A lysine on one of the target's helices meets three binder residues at once: two aspartates and a tryptophan. It belongs to an XRE family transcriptional regulator, which presents a largely polar, positively charged surface to a helical minibinder of 91 residues.

Target: MKTAIDERILSLPRYLKKNGKIKRIQEFYDEVGISKQRFNKIKKQDISDINAHFTVEQIHKIGKAYDIDFNWIFGRADAEIKTKSKQ

Starting binder: SKKVKKKLKLALYNIADWFVDDNDASDEEEEKLFEKIEKALKNAKDLKEARKIVFKIVKKHGLDLKKAHIDEEEFDKSIVEALELIKKLKQ

In silico complex, binder last:
Amino acid sequence: MKTAIDERILSLPRYLKKNGKIKRIQEFYDEVGISKQRFNKIKKQDISDINAHFTVEQIHKIGKAYDIDFNWIFGRADAEIKTKSKQ
Amino acid sequence: SKKVKKKLKLALYNIADWFVDDNDASDEEEEKLFEKIEKALKNAKDLKEARKIVFKIVKKHGLDLKKAHIDEEEFDKSIVEALELIKKLKQ
Repeated sequence: MKTAIDERILSLPRYLKKNGKIKRIQEFYDEVGISKQRFNKIKKQDISDINAHFTVEQIHKIGKAYDIDFNWIFGRADAEIKTKSKQ
Repeated sequence: SKKVKKKLKLALYNIADWFVDDNDASDEEEEKLFEKIEKALKNAKDLKEARKIVFKIVKKHGLDLKKAHIDEEEFDKSIVEALELIKKLKQ
């Protein structure tokens, strides 16, 4: 079953493309180190009953590469998708 | 079997997703493309025919093939898997 964390991350490639951070969805897969097939496994896990999730390493790469607030990814209240974490 | 049907659905989504990703297609449009591909592949004899059928369906569906940046090896693997699974379901 998809978690809220999975749903937030699954929404990122199109969001990043809309905001000009990537030109092609494949750039996201390459940067994160995930195959298209694995991404789709996570996206479609409700159909397949496969328990597939993004790894901690993948989440870290997403936050660092695209400056996504980790608090937003993990669903902490009041976090915004485009904000920076304090260093 | 249920397991084979689930694997086929994933293989079909992997095929369709090559054309959906950069065309900004909605989830509804993706589901329609999936259904068209599934129906059409039931009668495909081999990889070569299946490829032609899939590209024809995508064109008719109105998606821009130039925006699809297909990895031919991975795409072909997905089609072969789908054809094998369809064959198992007919038996």

None of these binders has been made or assayed, so every structure and outcome here is a prediction. Each round edits the best binder so far, called the parent, and is judged against it.

## Round 1: K6I and H69Q

Binder Lys6 lies against target Ser48 and forms a salt bridge with Asp49, while binder His69 hydrogen-bonds to target Arg24. With both edits, computed binding holds steady and the parent stays. Gln69 keeps the hydrogen bond, but Ile6 touches only Ser48, suggesting that the salt bridge is dispensable.

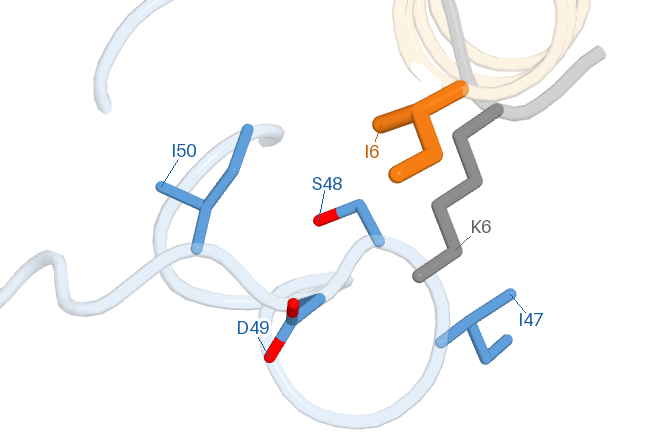
K6I near target Ile47, Ser48 and Asp49, with the old side chain gray, the new one orange and target residues blue. Dashes in these pictures mark polar contacts in a single prediction; the discussion ignores those that don't recur across predictions.

## Round 2: D21M

Binder Asp21 touches target Ile25, hydrogen-bonds to Tyr29 and pairs with Lys36, the lysine introduced above. The edit is predicted to leave binding about the same and is not kept. Met21 retains only the Ile25 contact. New packing elsewhere, of binder Leu10 on target Lys44 and binder Asp17 on Lys36, may offset the lost polar bonds.

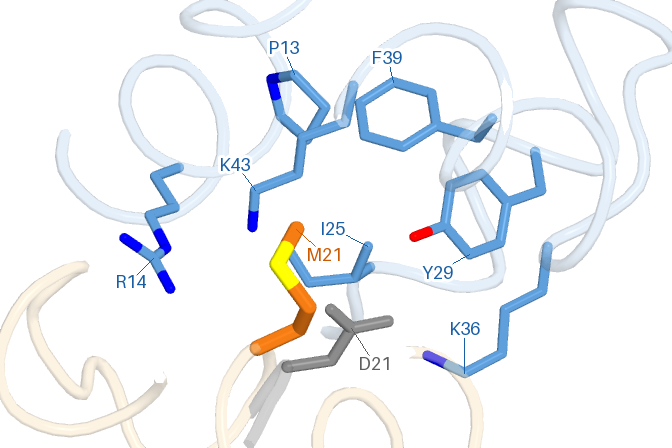
D21M among target Ile25, Tyr29 and Lys36.

## Round 3: K6R and D27N

Binder Lys6 contacts target Ser48 and Asp49; binder Asp27 only grazes target Arg14. The modelled interface is essentially unchanged, so the parent stands. Arg6 rests on Asp49 without a salt bridge, and Asn27 has no lasting contact. Again, the ion pair at position 6 seems to matter little.

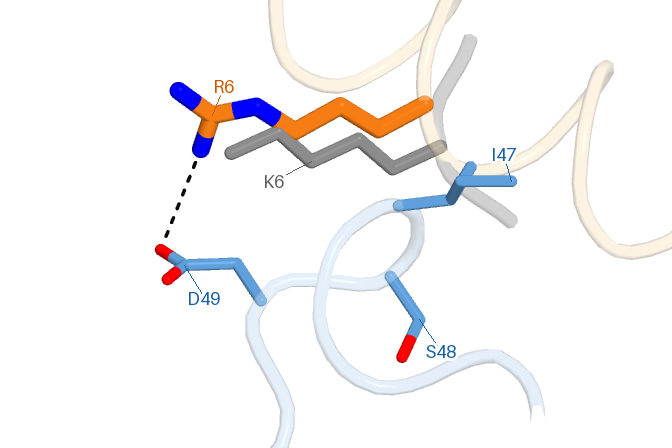
K6R beside target Ile47, Ser48 and Asp49.

## Round 4: L10I, D22S and E74D

Binder Leu10 brushes target Lys44, Ser48 and Ile50, and binder Glu74 brushes target Gln37. Asp22, in a binder loop, forms a salt bridge and a backbone hydrogen bond with target Lys17, lies against Arg24 and Ile25, and hydrogen-bonds to the Ile25 backbone.

Computed binding goes down sharply, and the edits are dropped. The variant cannot be placed reliably on the target. Losing the charge of Asp22 is a plausible cause, though the other edits may contribute.

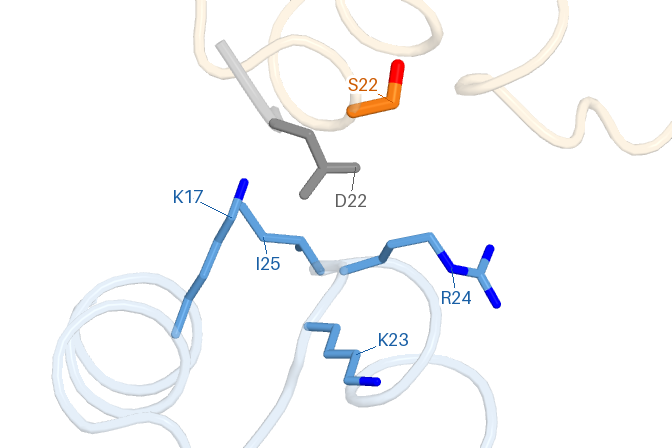
D22S with target Lys17, Arg24 and Ile25.

## Round 5: D17Q, D22P and D27L

Binder Asp17 pairs with target Lys36 and hydrogen-bonds to Asn40. Binder Asp22 holds target Lys17 and Ile25, and binder Asp27 skims target Arg14. The modelled interface deteriorates badly, leaving no dependable pose, and the parent remains. Three negative charges vanish opposite a positive surface, and proline may also distort the loop; these effects cannot be separated.

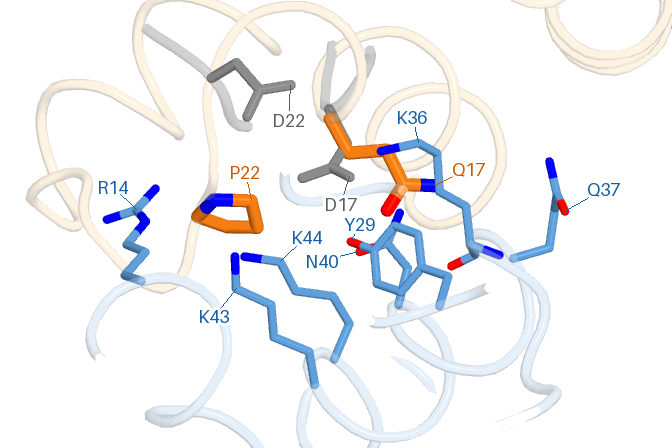
D17Q and D22P laid onto the parent's pose, near target Tyr29, Lys36 and Asn40.

## Round 6: D22I and E74M

Binder Asp22 engages target Lys17, Arg24 and Ile25, whereas binder Glu74 hardly reaches target Gln37. The pair is predicted to weaken binding greatly and is discarded. No convincing complex emerges. Isoleucine offers neither charge nor side-chain hydrogen bonds, and position 22 is now common to three large losses.

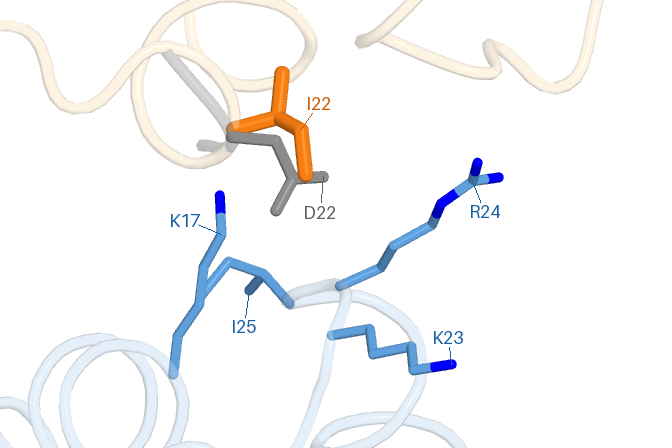
D22I laid onto the parent's pose, with target Lys17, Arg24 and Ile25.

## Round 7: Y13V and N14K

On the binder's first helix, Tyr13 lies across target Lys44 and Ile47, and Asn14 hydrogen-bonds to target Asn40. Computed binding goes down, so neither edit is kept. The pose is uncertain, but valine probably covers less surface than the ring, and lysine brings positive charge toward a helix already rich in it.

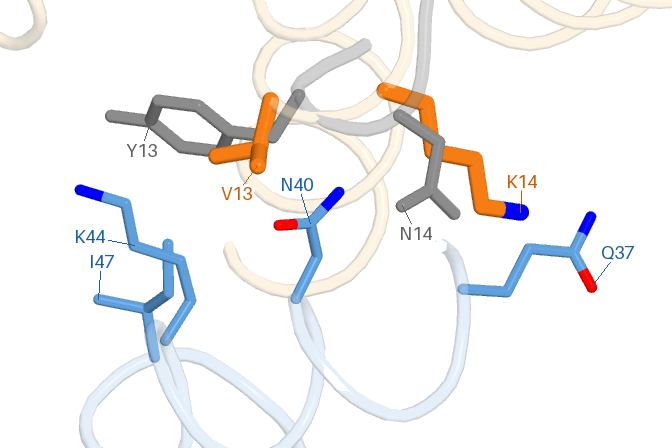
Y13V and N14K facing target Gln37, Asn40, Lys44 and Ile47.

## Round 8: Y13Q and D21K

Binder Tyr13 rests on target Lys44 and Ile47, and binder Asp21 bonds to target Tyr29 and Lys36. The modelled interface deteriorates severely, and the parent is retained. No trustworthy pose is found. Since neutral methionine was tolerated at position 21, repulsion between the new lysine and Lys36, loss of the Tyr13 ring, or both could be responsible.

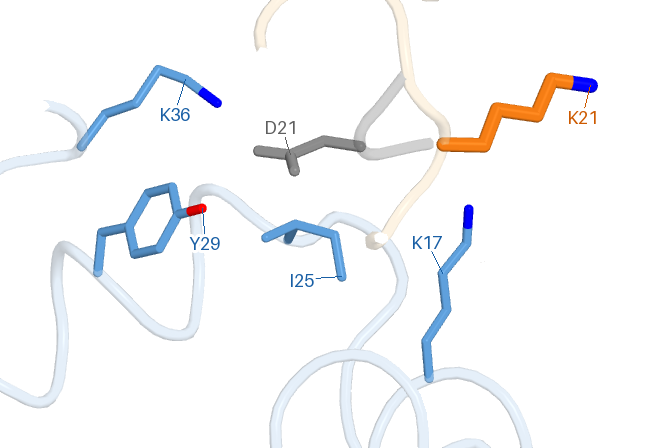
D21K laid onto the parent's pose, near target Ile25, Tyr29 and Lys36.

## Round 9: L10Y, A25F and E30W

Binder Leu10 sits just within reach of target Lys44, Ser48 and Ile50. Binder Ala25 makes a backbone hydrogen bond to target Arg14, and binder Glu30 pairs with target Lys43. These edits are predicted to weaken binding by a wide margin and are set aside. There is no reliable pose to inspect, but three new aromatic side chains may crowd the interface or upset the binder's fold.

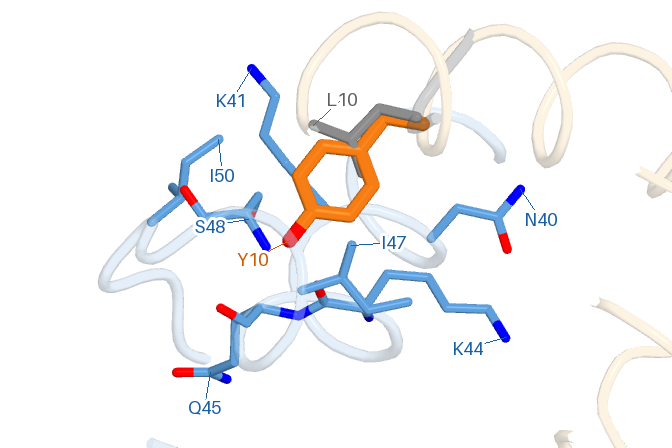
L10Y laid onto the parent's pose, among target Asn40, Lys41, Lys44 and Ser48.

## Round 10: L10M and D17T

Binder Leu10 has only glancing contact with target Lys44, Ser48 and Ile50, while binder Asp17 bonds to target Lys36 and Asn40. The modelled interface improves, and this variant becomes the parent.

Met10 spreads across target Asn40, Lys41, Lys44, Ile47 and Ser48. Its flexible, unbranched chain probably suits a surface formed partly by the hydrocarbon stems of lysines. Thr17 gives up the salt bridge but hydrogen-bonds to both Lys36 and Asn40, and binder Tyr13 gains a hydrogen bond to target Lys43. Neither edit is tried alone, so the credit is shared.

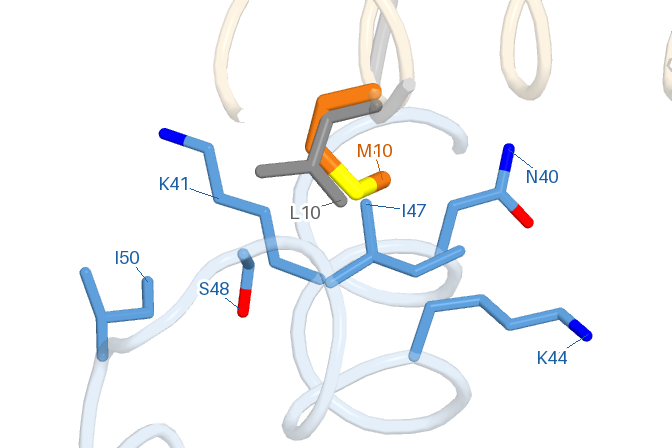
L10M with target Asn40, Lys41, Lys44, Ile47 and Ser48.

## Round 11: D21E

Binder Asp21 still contacts target Ile25, Tyr29 and Lys36. Lengthening it by one carbon is predicted to strengthen binding, and the edit is carried forward. Glu21 keeps the same partners and bonds, so its contacts do not explain the gain. The extra reach may let the carboxylate meet Tyr29 and Lys36 with less strain.

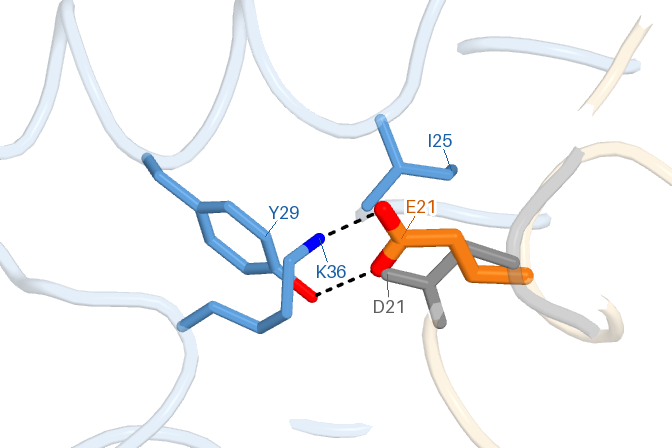
D21E beside target Ile25, Tyr29 and Lys36.

## Round 12: D24E and H69Y

In this parent, binder Asp24 forms a salt bridge with target Lys17, and binder His69 leans on target Arg24. Computed binding stays level, and the edits are left behind. Tyr69 also leans on Arg24. Glu24 loses touch with the target, but binder Asp22 takes over the salt bridge, which may compensate.

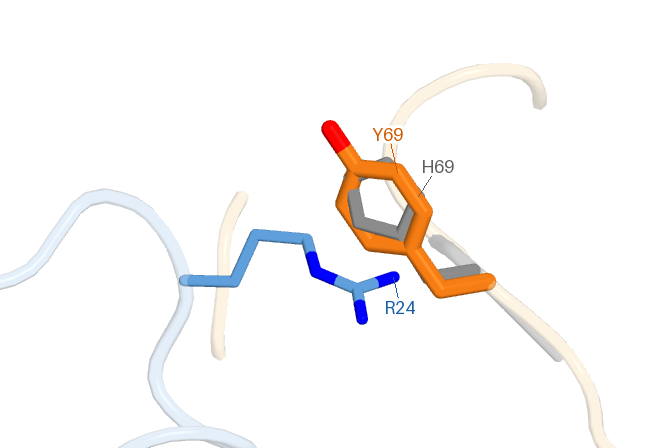
H69Y next to target Arg24.

## Round 13: D27E, H69Y and S78D

Binder Asp27 now pairs with target Arg14 and Lys43, binder His69 touches target Arg24, and binder Ser78 has no regular partner. Computed binding goes up, and all three edits enter the parent.

Asp78 hydrogen-bonds to target Gln37, whose amide is a natural donor for a carboxylate. Tyr69 covers target Gln26 as well as Arg24, binder Lys67 gains a backbone hydrogen bond to Arg24, and Glu27 loses both salt bridges. Because H69Y brought no gain alongside D24E, Asp78 is a likely contributor, though this round does not isolate it.

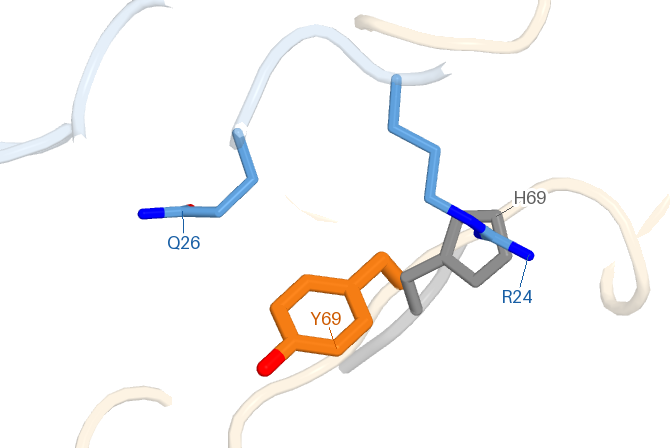
H69Y with target Arg24 and Gln26.

## Round 14: M10Q, N14S and A25L

Binder Met10 spans the target from Asn40 to Ser48, binder Asn14 touches target Gln37 and bonds to Asn40, and the backbone of binder Ala25 holds target Arg14. The modelled interface deteriorates steeply, so the parent stays. The pose becomes unreliable. Polar glutamine may pack less well than methionine, and serine may fall short of Asn40, but no single edit can be blamed.

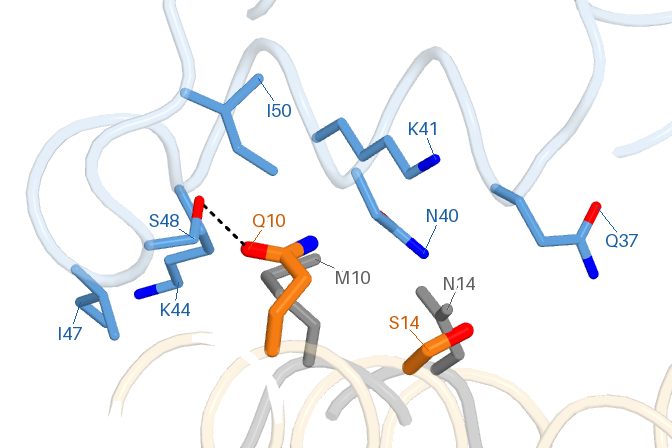
M10Q and N14S near target Gln37, Asn40, Lys44 and Ile47.

## Round 15: D78A

Binder Asp78 rests against target Gln37 and hydrogen-bonds to it. Trimming it to alanine is predicted to weaken binding, and the aspartate is retained. Ala78 makes no persistent contact, and the bond from binder Lys67 to target Arg24 also disappears. This single edit supports a real role for Asp78 in the model.

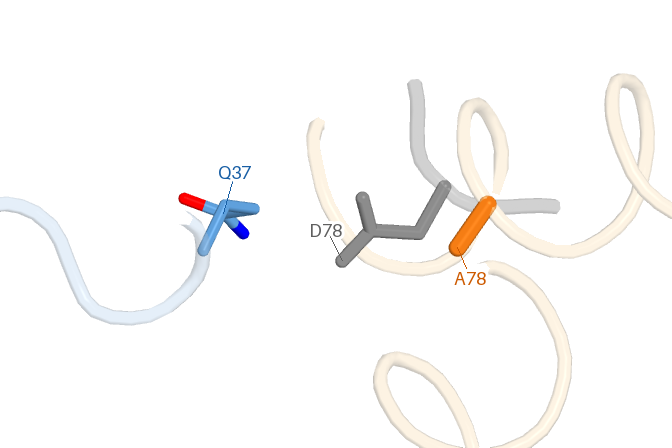
D78A opposite target Gln37.

## Round 16: D22E

Binder Asp22 bonds to target Lys17 and the Ile25 backbone while touching Arg24. With glutamate there, computed binding goes down and the edit is dropped. Glu22 keeps those contacts and even adds a hydrogen bond to the backbone of target Gln26, although binder Lys67 loses its bond to Arg24. The contacts give no clear explanation; the longer chain may fit the loop less comfortably.

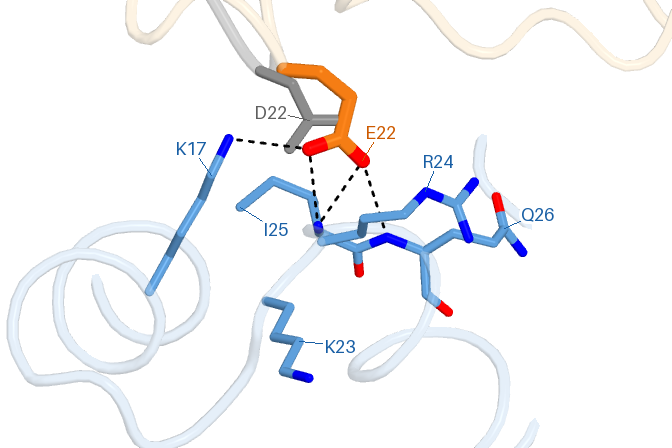
D22E among target Lys17, Arg24, Ile25 and Gln26.

## Round 17: K9V and E30L

Binder Lys9 just grazes target Ile47, and binder Glu30 forms a salt bridge with target Lys43. The modelled interface hardly changes, and the parent carries on. Val9 settles against Ile47, while Leu30 leaves the target alone. Either both changes matter little, or the added hydrophobic contact balances the lost ion pair.

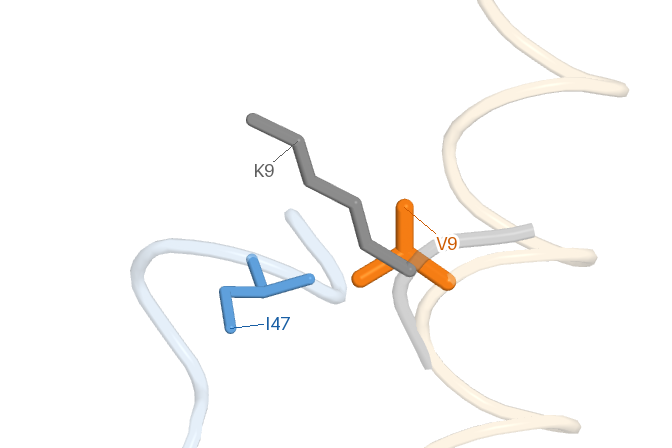
K9V beside target Ile47.

## Round 18: I37L and D71K

Neither Ile37, in the binder's second helix, nor Asp71, in a binder loop, touches the target consistently. Together the edits are predicted to strengthen binding, and both are adopted. Lys71 lies along target Gln26 and forms a salt bridge with Asp30, so turning a like charge into an opposite one probably helps. Leu37 still makes no steady target contact, though an effect within the binder cannot be excluded.

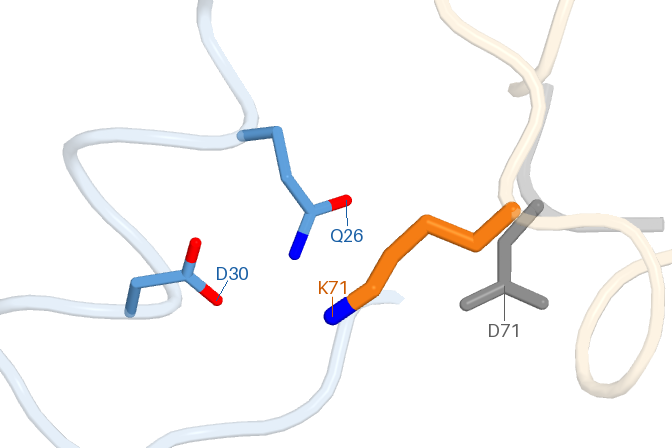
D71K with target Gln26 and Asp30.

## Round 19: K9Y and E74I

Binder Lys9 rests on target Ile47, and binder Glu74 on target Gln37. Computed binding is about the same, so the parent is kept. Tyr9 takes over the Ile47 contact, while Ile74 scarcely reaches Gln37. Binder Tyr13 shifts from Ile47 toward target Asn40 and Lys43, so contacts appear to be traded with no net benefit.

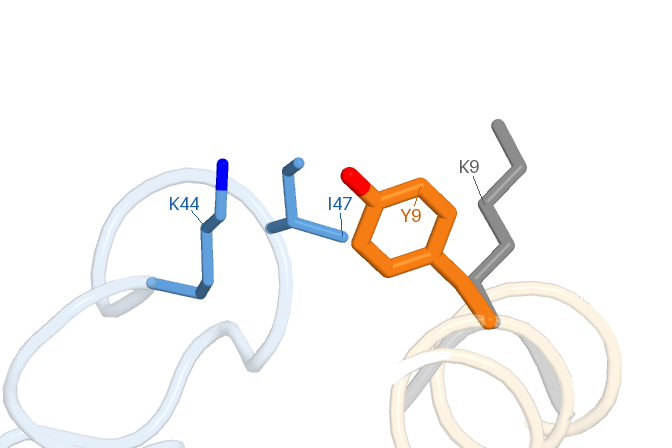
K9Y near target Lys44 and Ile47.

## What this target wants

The best design comes from round 18 and carries L10M, D17T, D21E, D27E, I37L, H69Y, D71K and S78D. Its interface is modelled with confidence, and it is predicted to bind far better than the starting binder.

Final binder: SKKVKKKLKMALYNIATWFVEDNDASEEEEEKLFEKLEKALKNAKDLKEARKIVFKIVKKHGLDLKKAYIKEEEFDKDIVEALELIKKLKQ

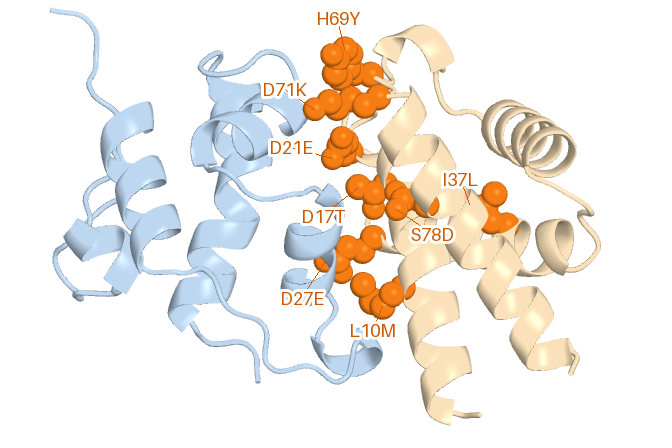
The final complex, with the target pale blue, the binder pale orange and side chains that differ from the start shown as orange spheres.

The predictions favor a first binder helix that combines packing with polar bonds. Flexible, hydrophobic Met10 and aromatic Tyr13 cover target Lys44 and Ile47. Small polar Asn14 and Thr17 hydrogen-bond to target Asn40, and Trp18, never varied, lies against target Lys36.

Acidic residues are favored at specific lengths: glutamate at binder position 21 for target Tyr29 and Lys36, but aspartate at 22 for target Lys17 and the Ile25 backbone. Aspartate at 78 suits target Gln37. These three have support from single edits. Lysine at binder position 71, facing target Asp30, appears useful too, while positions 6, 9 and 69 tolerate varied side chains.

Above all, the predictions argue against replacing binder Asp22, since every variant that does so fares worse. They also disfavor trimming Asp78. With less certainty, because the edits came in groups, they warn against removing the Tyr13 ring, placing lysine at binder positions 14 or 21, and adding bulk at binder position 25.